Tuning a minibinder against an AB hydrolase-1 domain

The starting design is a 76-residue minibinder with several beta strands and a helix, and the model cannot place it on its target with any confidence. That target is an AB hydrolase-1 domain-containing protein from Pseudomonadota. Every structure and outcome here is computed, so each verdict comes from a predicted interface and none from an experiment.

Target sequence: MNSGPQAYVQAQALFLYPADWIAANSARLADDEAHALAHFPDTENLLRRIHALETFNIEAELARIQTPTLLIANRDDMLVPWQQSRHLAKVLPNARLVLLEYGGHASSISDPLPFQRALLDFLSAQT

Starting binder: SDIFAIVLFLEEDGVFKVAFLFRRDDDDDPTLRTDDERISLEELLSRLLKFVEKRKDDPENTVIVFSSSFFFILFS

Structure prediction before any mutation:
């Protein structure tokens, strides 16, 4: 009966991390879960903010930015569809998309080495 | 040549964070300065545009990193 908020927090992990990572890191997540119960935003509101990125009218401003831009996205991201980053890559005149296959939304935590390599390779290529 | 980057990322609670990455030419370990400030999308755009304007005279050493899944806090 009173499992709603706890169910929300547990369900949020599924949006952030791959299932096998969740299983392997349950103690770490349990600490985070207890901490997050007091401060977790509504999942629907979070999804609306992510969707607002797609519909917010900053595209015209971004289209004028020639600065070399790296976009890193995860194909398995349950929170932010990677297609939003693909769209941004089409709008930005000088962008490179790196699409990682594993790690979920928080891949810099759950699978940090491919993320770091993409960043460092990009930085090295700019010189 | 030194590289200046603005790193823009979305955290799990739907708020944006900004970090600045500076890499000196002779240093393989980039310096990261993370603002603790949580910001709206409108403020993110403002900071991005200000960064681009500030760096307009040195575009070859200026980059943007945008990550929907990046918690660059790993270095802080």
């Amino acid at each position: 009966m009173n499992s709603g908020p706890q169910a929300y927090v547990q369900a949020q992990a599924l949006f952030l991390y791959p299932a096998d990572w969740i299983a392997a890191n349950s103690a770490r997540l349990a600490d985070d879960e207890a901490h997050a119960l007091a401060h977790f935003p509504d999942t629907e509101n979070l999804l609306r903010r992510i969707h607002a990125l797609e519909t917010f009218n900053i595209e015209a401003e971004l289209a004028r930015i020639q600065t070399p831009t790296l976009l890193i996205a995860n194909r398995d991201d349950m929170l932010v569809p990677w297609q939003q980053s693909r769209h941004l890559a089409k709008v930005l005149p000088n962008a490179r998309l790196v699409l990682l296959e594993y790690g979920g939304h928080a891949s810099s935590i759950s699978d940090p080495l491919p993320f770091q390599r993409a960043l460092l390779d990009f930085l090295s290529a700019q010189t | 040549s030194d590289i200046f980057a603005i790193v823009l990322f979305l955290e799990e609670d739907g708020v944006f964070k900004v970090a600045f990455l500076f890499r000196r030419d002779d240093d393989d370990d980039p310096t990261l300065r993370t603002d603790d400030e949580r910001i709206s999308l409108e403020e993110l755009l403002s900071r991005l545009l200000k960064f681009v304007e500030k760096r307009k005279d040195d575009p070859e050493n200026t980059v943007i990193v945008f990550s929907s899944s990046f918690f660059f806090i790993l270095f802080s």

The first mutant is E11R/L21M/E42P/L45F, and its predicted affinity for the target worsens. It reverses a charge in the binder's first strand, puts a flexible methionine in the second, and adds a proline and an aromatic ring to the helix. Proline can disrupt a helix, but neither version docks reliably, so there are no contacts to point to a culprit.

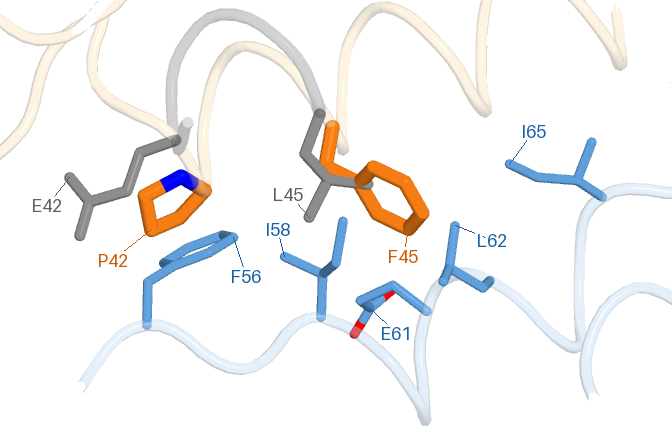
Close-up of L45F and E42P near target F56, I58, E61, L62 and I65, with old side chains in gray, new ones in orange and target residues in blue. Here and below, any dashes link polar atoms that lie close in one sampled model; the description keeps to bonds found in a majority of the models.

The binder bearing I64F is predicted to underperform the starting design. A branched side chain in the fourth strand becomes a larger, flat ring. The placement remains uncertain, leaving no trustworthy contacts to explain the drop.

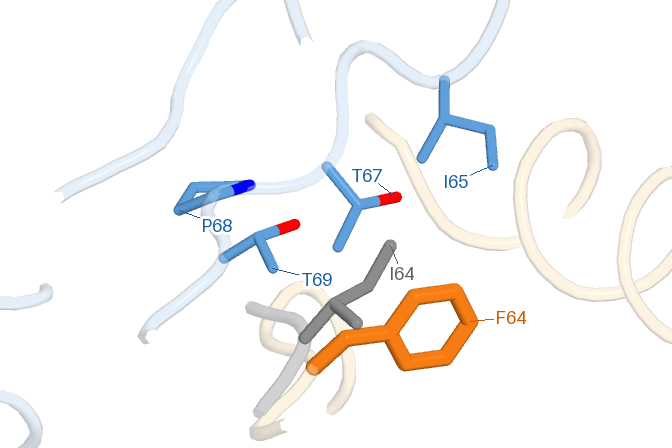
Close-up of I64F with target I65, T67, P68 and T69.

With F72Y in place, predicted binding stays about level. The mutation adds a hydroxyl to a ring in the loop near the binder's C-terminus. Y72 finds no lasting partner on the target, which fits the lack of an effect, and the mutation is not kept.

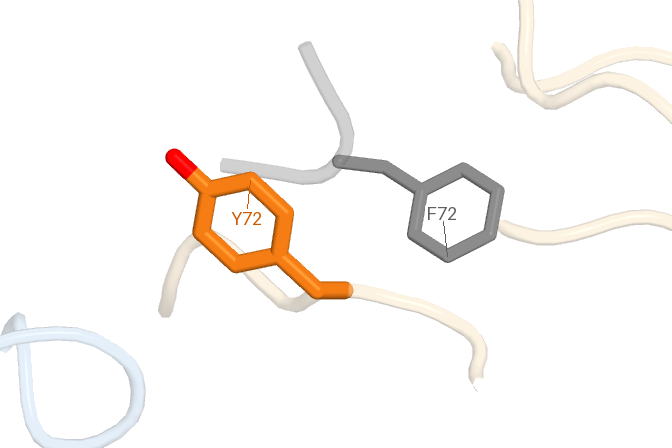
Close-up of F72Y, with the old binder laid onto the new pose and no target residue near enough to draw.

Following L21F/I64F/V65Y/F66M, the binder is expected to hold the target less tightly. Three aliphatic strand residues turn aromatic, one aromatic becomes methionine, and the complex is still unsettled. I64F was unfavorable alone and may contribute, but the other mutations cannot be judged separately.

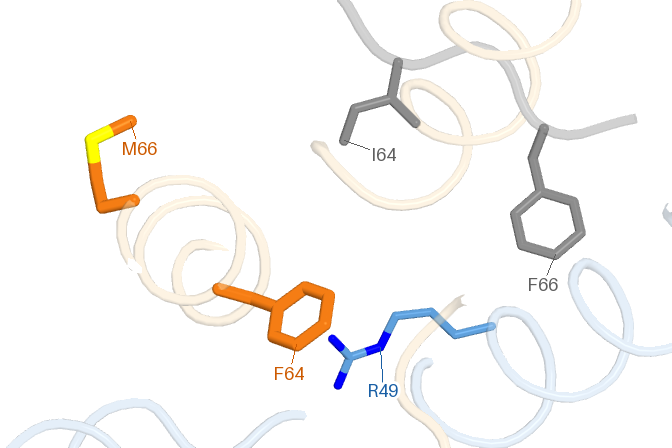
Close-up of I64F and F66M with target R49, the old binder laid onto the new pose.

Carrying E12L/D13F/F16Y/L45D, the binder is predicted to bind worse than the starting design. Two acidic residues at the end of the first strand become hydrophobic, the second strand gains a hydroxyl, and a helix leucine becomes charged. Once again there is no dependable interface from which to read a cause.

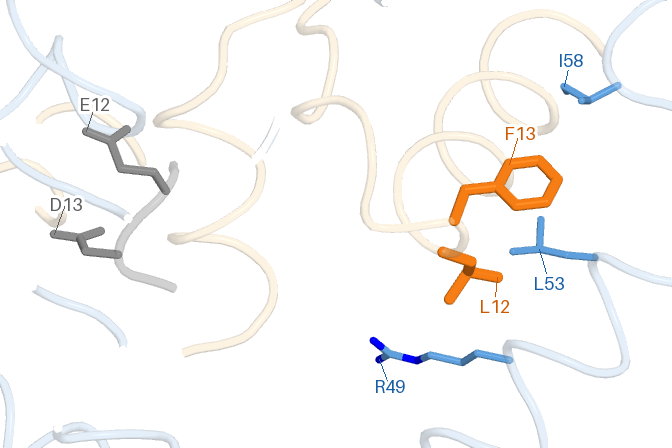
Close-up of E12L and D13F with target R49, L53 and I58, the old binder laid onto the new pose.

The next mutation is R23G, and modelled affinity holds roughly steady. Stripping a long, positive side chain from the second strand does nothing to settle the binder onto the target. The starting design remains the best design so far.

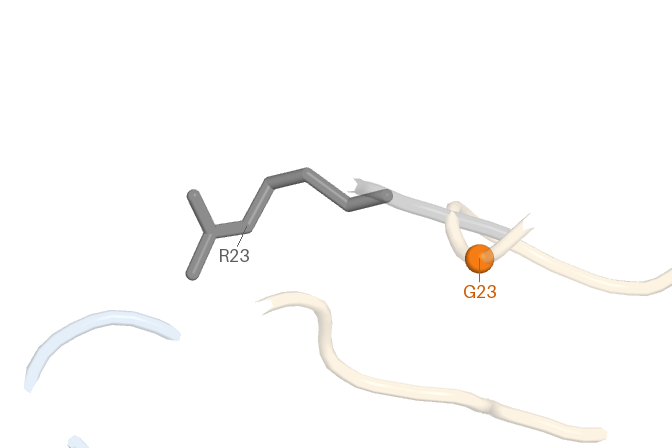
Close-up of R23G, with the old binder laid onto the new pose and no target residue within drawing range.

For V15F/D29E/F66L/F72Y, predicted affinity improves, and a defined interface appears. The backbone of binder L66 hydrogen-bonds to the backbone of target L70 and I72, while its side chain rests against target T69 and L71. This is the pattern of strand pairing, with the binder's fourth strand running alongside a strand of the target. In the second strand, binder F15 leans on target R49. The two loop residues, E29 and Y72, make no consistent contact with the target.

Positions 66 and 15 look like the probable contributors, but the mutations arrive together and none can take the credit. All four are carried forward.

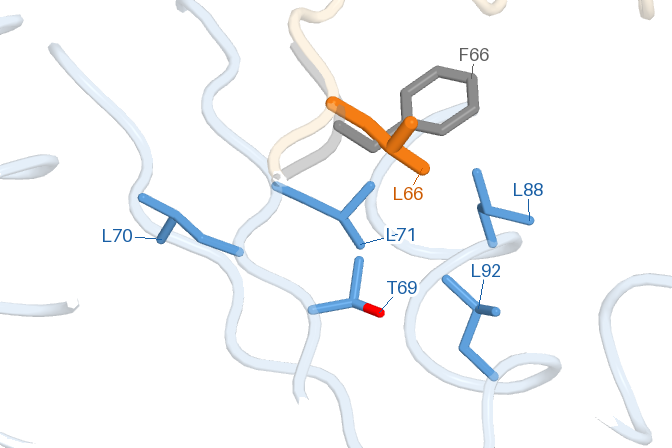
Close-up of F66L with target T69, L70, L71, L88 and L92.

The binder bearing I3R is predicted to underperform this new best design. In the first strand, binder I3 sits against target Q126, whereas arginine finds no stable contact. Binder F15 also leaves target R49, and binder E42 leaves target F56. A compact hydrophobic residue seems to suit this spot better than a long, charged one, and the mutation is dropped.

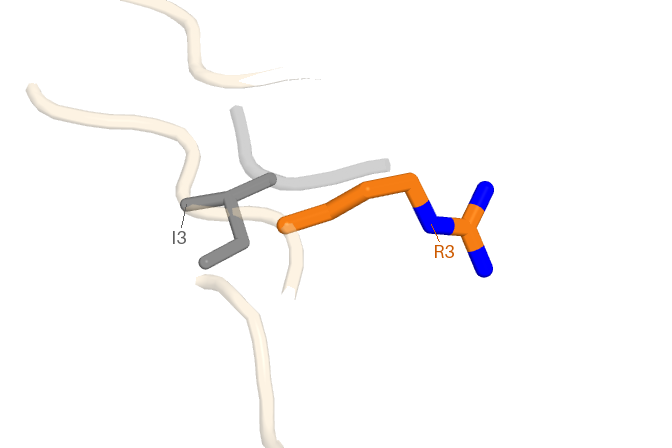
Close-up of I3R, with the old binder laid onto the new pose and no target residue close enough to show.

With E12Q in place, computed binding is about the same. Binder E12 only grazes target L16, and the uncharged glutamine brushes L16 and H39 just as lightly. The contact between binder E42 and target F56 disappears at no evident cost. The charge at position 12 appears to matter little, and glutamate stays.

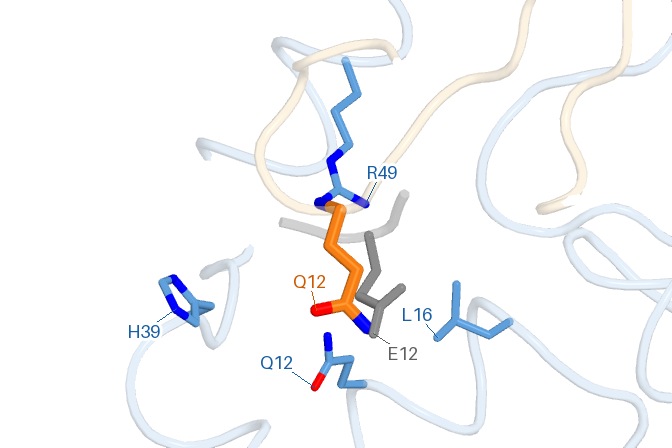
Close-up of E12Q with target Q12, L16, H39 and R49.

Following L66I, the binder is predicted to grip the target far more tightly. Isoleucine has the same partners as leucine: target T69 and L71 for its side chain, and L70 and I72 for its backbone. The new contacts are in the loop just beyond it, where binder S68 now meets target V80 and binder F70 meets target A106. Binder E42 loses touch with target F56.

Why would an isomer matter so much? Isoleucine branches at the beta carbon, next to the backbone, and favors an extended strand more than leucine does. A reasonable inference is that it steadies the paired strand and helps seat the following loop. This mutant becomes the best design so far.

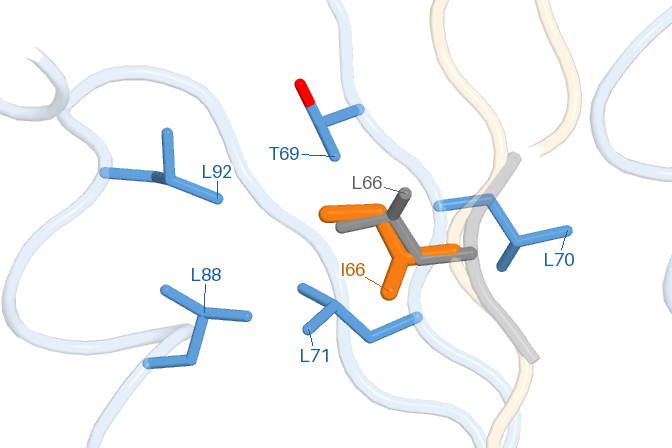
Close-up of L66I with target T69, L70, L71, L88 and L92.

Carrying I3R, now on the I66 background, the binder is predicted to bind far worse than the best design so far. Here I3 makes only glancing contact with target L123, Q126 and T127, yet replacing it shifts the whole pose, and R3 again has no steady partner. Binder L21 comes off target L123, and binder F70 loses both its contact with A106 and its backbone hydrogen bond to S108.

Binder L45 does gain target E61 and L62, but binder E42 ends up near target E54, a pairing of like charges. I3 may help hold the binder's own structure in position, which would make it more important than its light contacts suggest. It stays.

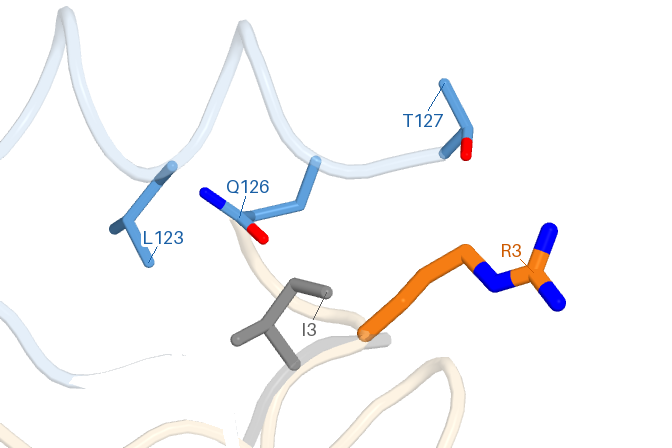
Close-up of I3R with target L123, Q126 and T127.

The binder is next modified by I64T, and its predicted affinity falls sharply. I64 belongs to the paired strand, with backbone hydrogen bonds to target P68 and L70 and a side chain lying against T67 and T69. With threonine there, the model can no longer place the binder confidently. Threonine is also beta-branched, so branching alone is apparently not enough. Taken with the earlier I64F result, this suggests that the position wants a hydrophobic side chain of about isoleucine's size and shape.

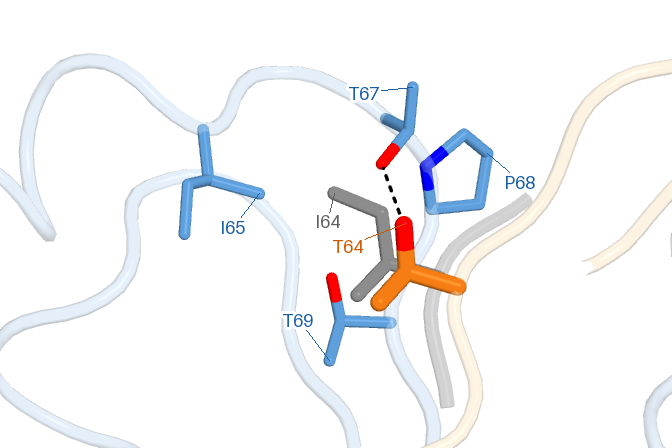
Close-up of I64T with target I65, T67, P68 and T69.

For R23D/I66L/S68F/Y72W, computed affinity is much worse. Binder R23 lies against target L123, a contact the short, acidic aspartate does not keep. L66 preserves the strand pairing but undoes the earlier favorable swap. Binder S68 makes backbone hydrogen bonds to target I72 and H105 and touches V80, while the bulky F68 only rests against H105. W72, like Y72, has no regular target partner.

Elsewhere binder L10 loses target V80, and new contacts from binder L49 to target E61 and from binder V65 to target F122 do not compensate. The return to leucine and the lost hydrogen bonds are both plausible causes, though this mutant cannot separate them.

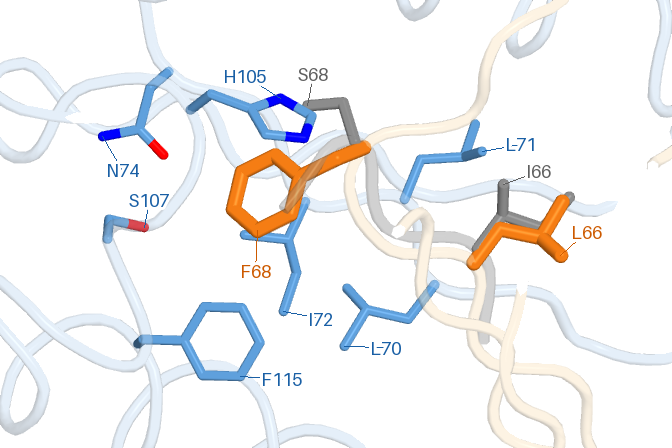
Close-up of I66L and S68F with target L70, L71, I72, N74, H105, S107 and F115.

The binder bearing I66M is predicted to fall far short of the best design so far. Methionine keeps the backbone hydrogen bonds to target L70 and I72 and still touches L71, but it trades T69 for L92. Binder L21 also loses target L123. Both leucine and methionine lack a beta branch and both trail isoleucine, which supports the idea that this position needs to hold the strand in shape as well as be hydrophobic. I66 is retained.

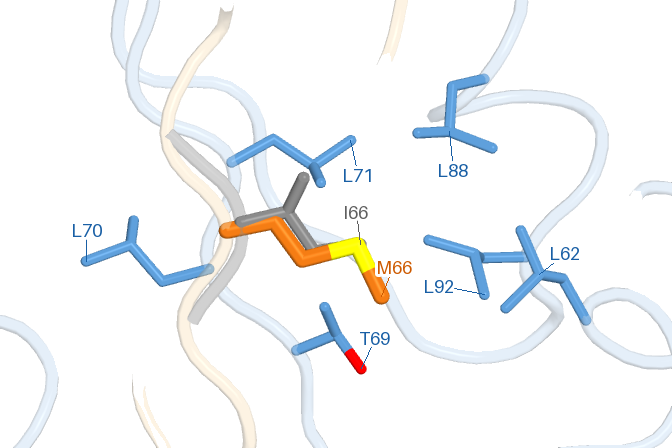
Close-up of I66M with target L62, T69, L70, L71, L88 and L92.

With I73S in place, predicted binding rises. Neither isoleucine nor serine at this loop position has a stable contact with the target. Binder L45 gains target E61, while binder L41, V65 and F70 lose target L53, L70 and A106, respectively, so the contacts do not explain the gain. A small polar residue may simply suit a loop position where a hydrophobic one has no target surface to cover. The mutation is carried forward.

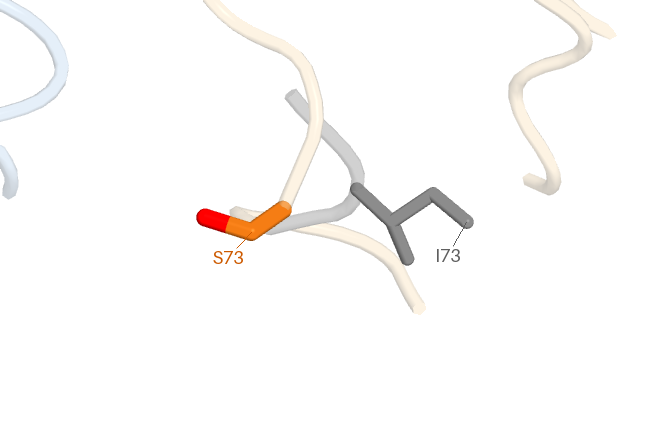
Close-up of I73S, with no target residue near enough to draw.

Following V63Y, the binder is expected to bind much less tightly. Binder V63, in the fourth strand, nestles against target F122 and Q126. Tyrosine keeps both, reaches P68 and L123, and adds a hydrogen bond to the backbone of Q126. Binder V65 even regains target L70. But binder P30 comes away from target L123, and the helix residues L41 and L45 lose target I58 and E61. The large ring probably acts as a wedge, gaining contacts locally while unseating other parts of the binder. Valine stays.

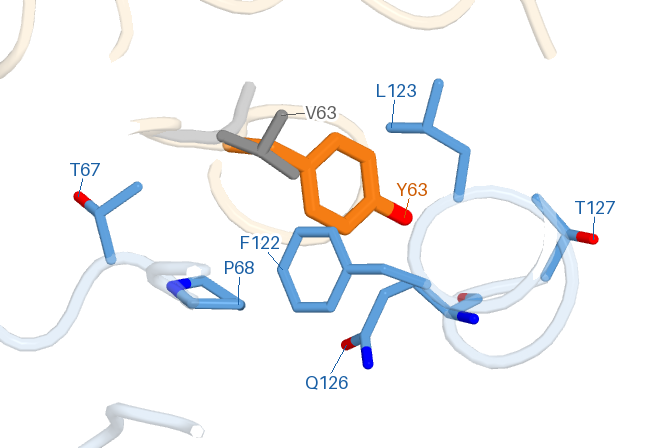
Close-up of V63Y with target T67, P68, F122, L123, Q126 and T127.

The best design overall is therefore the I73S mutant, which differs from the start by V15F/D29E/F66I/F72Y/I73S. Its modelled interface is confident, and its predicted binding is far better than that of the starting design.

Final binder: SDIFAIVLFLEEDGFFKVAFLFRRDDDDEPTLRTDDERISLEELLSRLLKFVEKRKDDPENTVIVISSSFFYSLFS

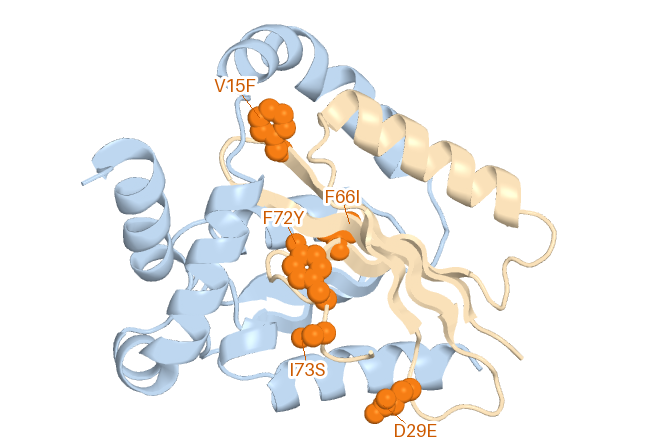
The whole final complex, with the target in pale blue, the binder in pale orange and the side chains that differ from the start as orange spheres.

What the predictions favor against this target is, above all, a binder strand that pairs with the target backbone from P68 to I72. Isoleucine is the preferred residue at binder positions 64 and 66, probably because it is both hydrophobic and suited to a strand, and a compact valine fits at 63, against target F122 and Q126. Just past the strand, binder S68 and S69 supply hydrogen bonds to target I72, D77, H105, S107 and S108, which argues for small polar residues there.

Largely hydrophobic contacts surround this core, although most were never tested individually. Binder L21, R23, P30, V65, F71, L74 and F75 cover the target helix bearing F115, Q116, L119, L120 and L123, with binder I3 beside T127. The binder helix lays L41, L45, L48 and L49 against target I58, E61 and I65, while binder L10, E12 and F15 meet target V80, L79 and L46, respectively. At binder position 73, which has no steady contact, serine is favored over isoleucine.

The predictions argue against arginine at binder position 3, a bulky ring at 63 or 64, threonine at 64, and leucine or methionine at 66. They also caution against choosing a side chain for the contacts it adds locally without checking that the rest of the binder stays seated.